Binder substitutions against an Acinetobacter DUF4435 domain-containing protein

The target is a DUF4435 domain-containing protein from Acinetobacter.

Target sequence: MSLIAAGCRPNVLKVFEEIKDSNELNNCIFIVDQDTWIINGIPQKYTHNRILTTSGYSIENDVYIDSKIEDIIDTHKNINEYKSHLEKYITWFTLAISRNSSLKITPFKFFESENNINNFTSLNNGEIFNNQLHQDLINNYHYKLRGKNLLSFGAWFLNDMSTSGYFNTQSWMIQTPISIDNGHIQNLFNKVGELCPS

Starting minibinder sequence: SSRSERRFERLVRRARDALRREGLSDATVAKILSALAPYLRAVADDDDVADDDSPMAGASPAVAAFVAGFERRFGGSNAKVTVLEDSGRD

Folding the sequences together gives this model.
Amino acid sequence: MSLIAAGCRPNVLKVFEEIKDSNELNNCIFIVDQDTWIINGIPQKYTHNRILTTSGYSIENDVYIDSKIEDIIDTHKNINEYKSHLEKYITWFTLAISRNSSLKITPFKFFESENNINNFTSLNNGEIFNNQLHQDLINNYHYKLRGKNLLSFGAWFLNDMSTSGYFNTQSWMIQTPISIDNGHIQNLFNKVGELCPS
Amino acid sequence: SSRSERRFERLVRRARDALRREGLSDATVAKILSALAPYLRAVADDDDVADDDSPMAGASPAVAAFVAGFERRFGGSNAKVTVLEDSGRD
Repeated sequence: MSLIAAGCRPNVLKVFEEIKDSNELNNCIFIVDQDTWIINGIPQKYTHNRILTTSGYSIENDVYIDSKIEDIIDTHKNINEYKSHLEKYITWFTLAISRNSSLKITPFKFFESENNINNFTSLNNGEIFNNQLHQDLINNYHYKLRGKNLLSFGAWFLNDMSTSGYFNTQSWMIQTPISIDNGHIQNLFNKVGELCPS
Repeated sequence: SSRSERRFERLVRRARDALRREGLSDATVAKILSALAPYLRAVADDDDVADDDSPMAGASPAVAAFVAGFERRFGGSNAKVTVLEDSGRD
């Protein structure tokens, strides 16, 4: 089997589109992050047995869940304080989704000052806060937040809200696919195996 | 630059060789490479990417770790080509 990195999701899907009508499509598998499809649903044209997605927004969500990062936080820090910080960030994330604006504000940038927190979470004139979306994100943030920010949020909190320290996301990214046998990443590997008959 | 062009040609050659090794037709290989070329060009032009011959040159640490875990568990899989997202470069 050959593994080819293609960059962002549009690039992977472009390869799929180029060969989708070929019988050789059955020799290919396409793996993409869900991204905002986890909120909006997978477009019908990409609902295909040769296109697999991450369980969460991206592979980093699956690492966060599979490595049980919140158990690590509960061991070393106050998990309720962590979730209180997350709730503030999720308020902003709800607004960003509703506005169709950038989802790339990092936890470090968001918590840099109280002024930043207030600015990111303030409603614009005439804007109505989407409480249903917000409740969904509160209940499902492990899957639905931008994974790079979620994973770095855990590390940042564990490092006493510093950009450096003992805990780092790269170690979790490296170790989880190798060490965890019964999580979302293993399930994704199993789906690939089901598409590769011996 | 000539460095970027040499890097691009290596990336294209490695992808072509992988696709051919899996038994895809020349027509299909050409279509896949045409779709990959802008990405491979962007990788080749990125001054922050080391100029080496590693099989995972240009891949993010996240993708490299995923690939390593996958190969460790499913080495010798009969799937011919897996095309995956590497959003760490964006």

Every structure and every statement about binding here comes from computation, with no experimental measurement behind it.

The first candidate carries V83M in the binder's strand and is predicted to bind about as well as the starting design, which remains the reference. Methionine keeps the backbone hydrogen bonds to target I29 and I31 and the contact with F30, while trading V12 for I4. One hydrophobic contact seems to stand in for another.

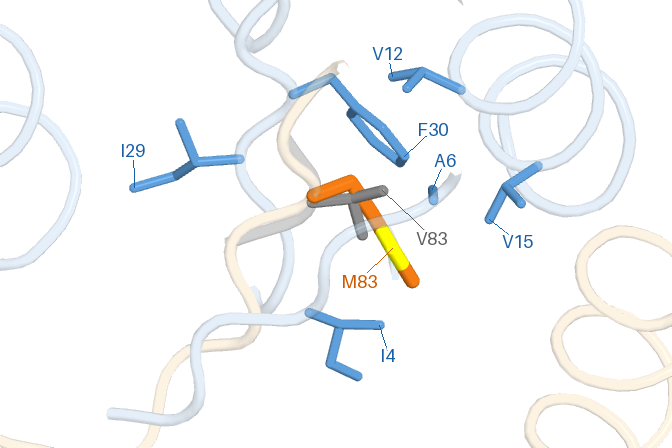
V83M among target I4, V12 and F30, with the old side chain in gray, the new one in orange and target residues in blue. Throughout, dashed lines are the polar contacts of just the one model drawn; some don't hold up in repeat predictions, and the text doesn't count them.

G69L/L84R/D86A also leaves predicted binding about level, and the reference stands. In the binder's third helix, L69 rests against target P177, I178 and F189, which glycine only grazes. Binder R84 and A86 retain their backbone bonds to target I4, A6 and G7, which may be why different side chains are tolerated. The added packing brings no net benefit in this combination.

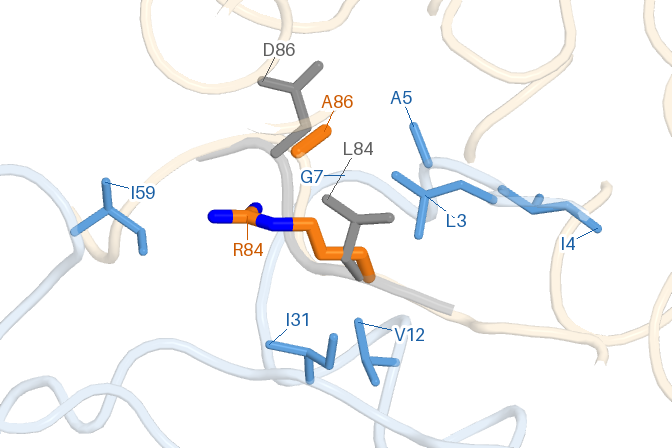
L84R and D86A beside target L3, I4, G7 and I31.

With L19I/F70I/D90L, the prediction is again essentially unchanged, and nothing is carried forward. Binder I19 still meets target I4. The smaller I70 keeps target M1, L3 and F189 but loses V192, while L90 makes fuller contact with target K104. Both helix positions stay hydrophobic, which probably limits the effect.

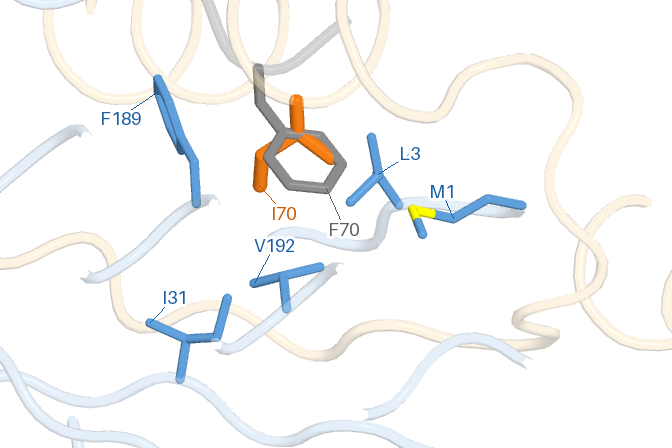
F70I with target M1, L3, F189 and V192.

L19V/E22Q/I32V is predicted to bind worse than the reference and is dropped. The valines have less reach: V19 scarcely meets target I4, and V32 keeps target V15 but loses I19. Binder Q22 still hydrogen-bonds to target S2, but gives up the bond to its backbone and the contact with M1. Any of these losses could contribute.

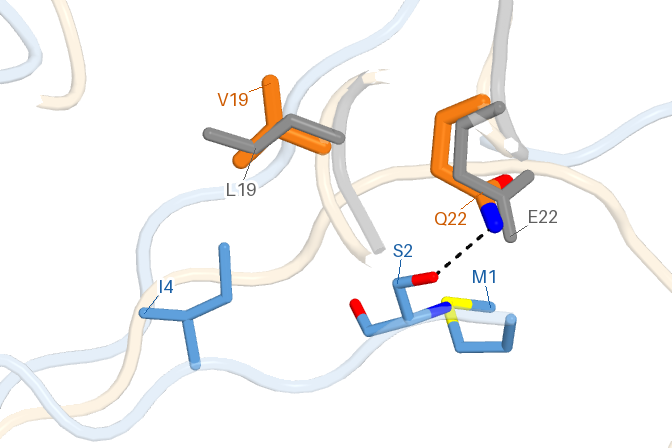
E22Q and L19V near target M1, S2 and I4.

Predicted binding is also worse for R72K/R73L/D90L. Leucine at binder position 73 stays against target F189 but cannot make arginine's hydrogen bond to Q186. K72 exchanges packing against target I178 for a bond to its backbone, and L90 only brushes the target. D90L also appears in an earlier neutral candidate, so the helix substitutions are the likelier cause, though neither is tested alone.

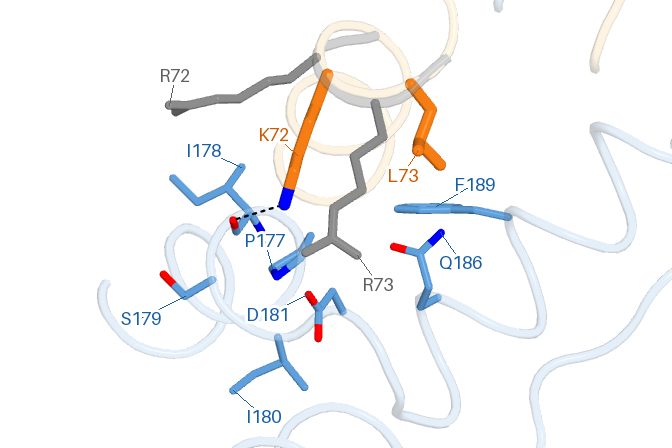
R73L and R72K beside target I178, Q186 and F189.

The single substitution I32W, in the second helix, is predicted to bind worse. Isoleucine lies against target V15 and I19, whereas tryptophan keeps V15, leaves I19 and reaches C28 and F30. Nearby, binder A35 loses target K14 and V15, and binder L24 loses target E24. The large ring appears to make its new contacts at the expense of how the surrounding helix sits.

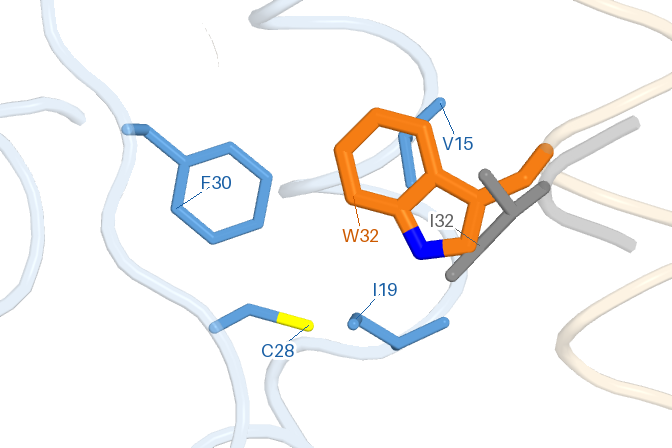
I32W among target V15, I19, C28 and F30.

For L24Y/A62H/F74N, the prediction is worse binding, so the starting design remains the reference. Binder Y24 adds a hydrogen bond to the backbone of target N27, and H62 still touches target M173. N74 replaces aromatic packing against target F189 with a bond to its backbone. Putting a polar group at a hydrophobic contact is a plausible cost, but the three effects cannot be separated.

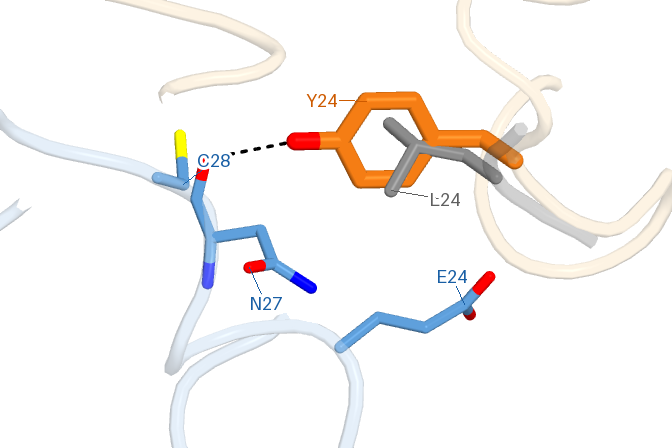
L24Y next to target E24, N27 and C28.

T28V/N78K/T82Q is predicted to bind better and becomes the reference. Binder V28 stays against target E24 without threonine's hydrogen bond, and K78 lets go of target C196 and P197. Position 82 switches its backbone pairing from target S2 and I4 to I29. These local changes do not explain a gain by themselves.

The wider change is that the binder strand, which runs between two target strands, appears to slip by one residue: V81 now pairs with target S2, and L84 with target I31. Binder P55 also gains contact with target I4 and a backbone bond with A5, although it does so in two neutral candidates as well. The new strand register may be the benefit, but no single substitution can be credited.

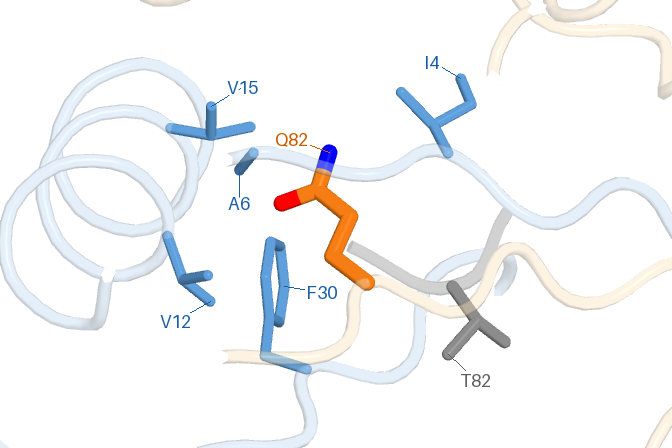
T82Q near target I4, A6 and F30, with the old binder laid onto the new pose.

S25Y/V83F/L84R is predicted to bind far worse than this reference and is set aside. Y25 loses serine's side-chain hydrogen bond to target E24. F83 gains contacts with target I4, V15, C28 and F30, but positions 83 and 84 revert to the backbone partners they have in the starting design, and binder P55 loses its contacts. L84R is tolerated in an earlier combination, so the penalty may reflect the other substitutions or a poor fit with the shifted strand.

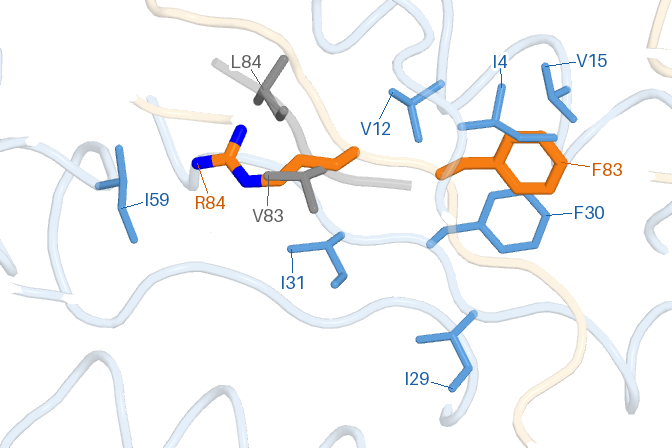
L84R and V83F with target I4, V15, F30 and I31, the old binder overlaid on the new pose.

Y39F makes no appreciable difference to predicted binding, and tyrosine is retained. Either ring lies against target A5, A6 and G7, which suggests that the hydroxyl adds little here.

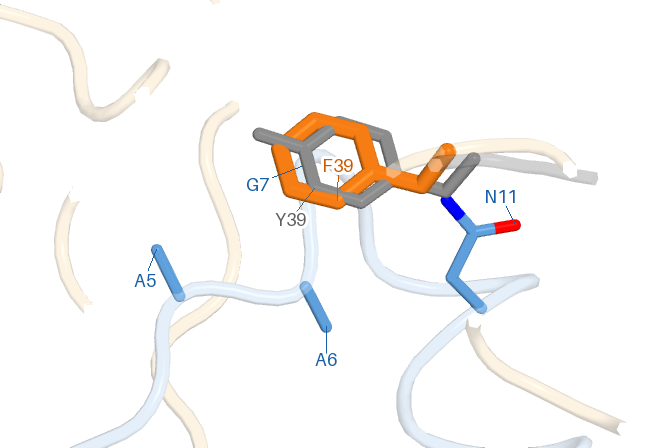
Y39F alongside target A5, A6 and G7.

The candidate with V81M is predicted to bind better and takes over as the reference. Valine's side chain contacts only target M1. Methionine keeps that contact and the backbone bond with target S2, and extends to N26, N27, C28, I29 and C196. As the only substitution, it accounts for the gain, most likely because a long, flexible, nonpolar side chain fills space that valine leaves open.

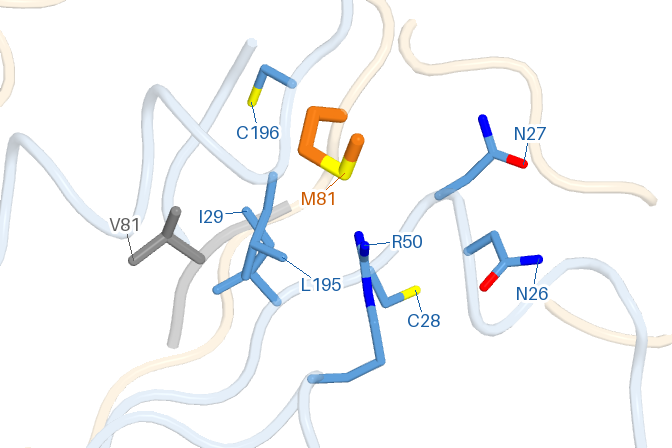
V81M among target N26, N27, C28, I29 and C196, with the old binder laid onto the new pose.

S34R is predicted to bind much like the reference and is not kept. Serine has no consistent contact with the target, while arginine forms a salt bridge with target E18. The cost of desolvating the charges and ordering a long side chain may cancel their attraction.

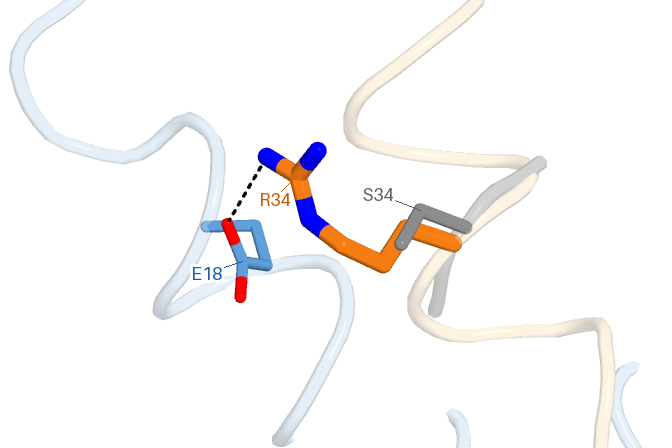
S34R and target E18.

Worse binding is predicted for Y39R/M81P/D90R, which leaves the reference in place. Proline has no backbone NH and suits strands poorly; here P81 loses the backbone bond with target S2 and the contacts with N26, N27 and C28. R90 gives up aspartate's salt bridge to target R146, while R39 still lies against target A6 and G7. Proline is a reasonable suspect given the V81M result, but the others may share the cost.

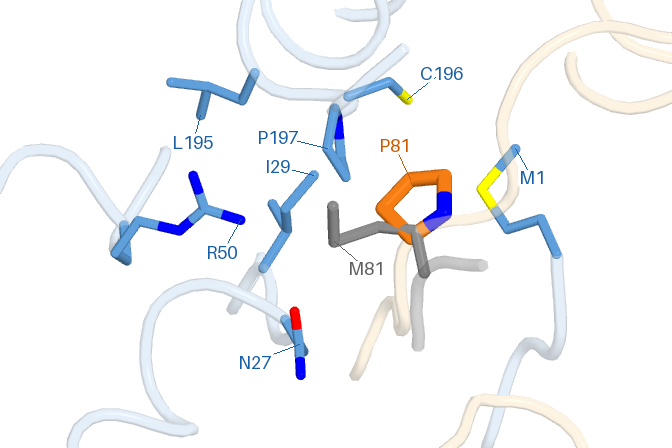
M81P with target M1, N27, I29 and C196.

G23I/F70Y/A79E is predicted to bind worse as well. Binder I23 and E79 add backbone hydrogen bonds to target N27 and S2, respectively, while binder E22 loses its bond to target M1. Y70 trades target L3 for V192 and brings a hydroxyl into a nonpolar patch. That would fit the earlier tolerance of isoleucine at this position, although neither substitution is tested alone.

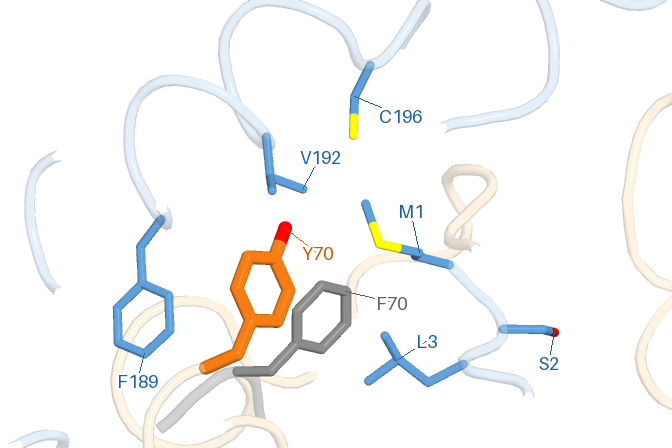
F70Y among target M1, L3, F189 and V192.

A35V/Q82T/E85I is predicted to bind better, and all three substitutions are carried forward. V35 adds target E18 to alanine's contacts with K14 and V15. I85 has the same partners as glutamate, lying against target L3 and I31 with backbone bonds to I4 and A6, but a nonpolar, strand-favoring side chain should suit them better than a charge. T82 loses glutamine's contacts with target S2 and I4 yet still pairs with N27 and I29, so the shifted register survives the return to threonine. How the gain divides among the three is unresolved.

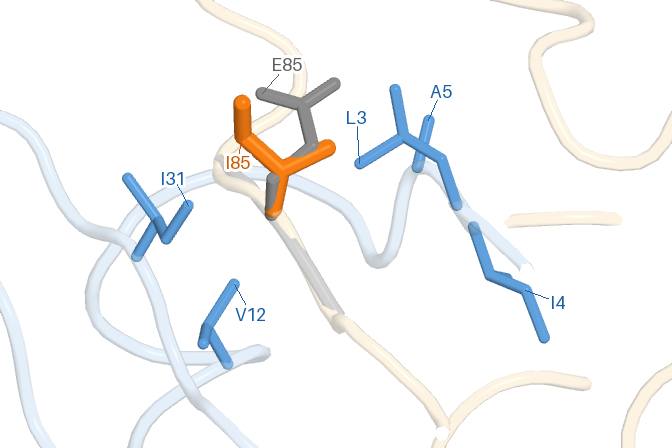
E85I beside target L3, I4, A5 and I31.

This candidate is the best of the series and is predicted to bind far better than the starting design, with a confidently modelled interface. It differs from the start by T28V/A35V/N78K/V81M/E85I.

Final sequence: SSRSERRFERLVRRARDALRREGLSDAVVAKILSVLAPYLRAVADDDDVADDDSPMAGASPAVAAFVAGFERRFGGSKAKMTVLIDSGRD

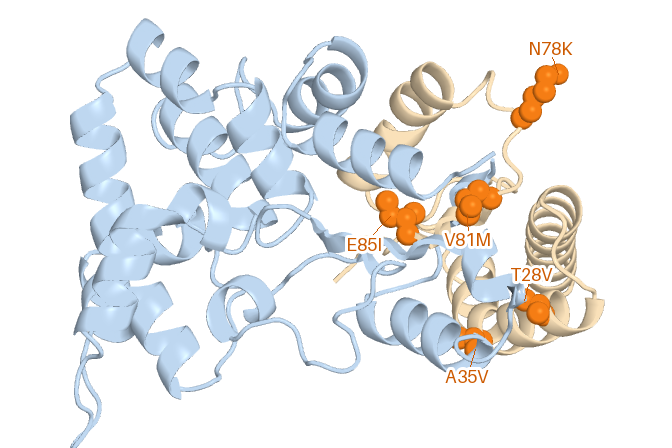
The final complex, with the target in pale blue, the binder in pale orange and side chains that differ from the start as orange spheres.

The predictions favor a binder whose strand, at positions 81 to 85, pairs with target S2 to A6 on one edge and N27 to I31 on the other. In the shifted register, they favor a long nonpolar side chain at 81, reaching toward target I29 and C196. With less direct support, they favor a branched hydrophobic residue at 85, against target L3 and I31.

Around the strand, the favored design places modest aliphatic side chains at binder 28, 32 and 35, along the target helix bearing V15 and I19. It keeps binder L19 and E22 against the target's N-terminal residues, phenylalanines at 66, 70 and 74 around target F189, and a hydrogen-bonding arginine at 73.

The predictions disfavor tryptophan at binder 32. From combined substitutions only, they also argue against shortening 19 and 32, polar groups at 70 and 74, leucine at 73, proline at 81 and a bulky ring at 83. They give no reliable reward for an extra contact or salt bridge, particularly where it disturbs the strand pairing or neighboring packing.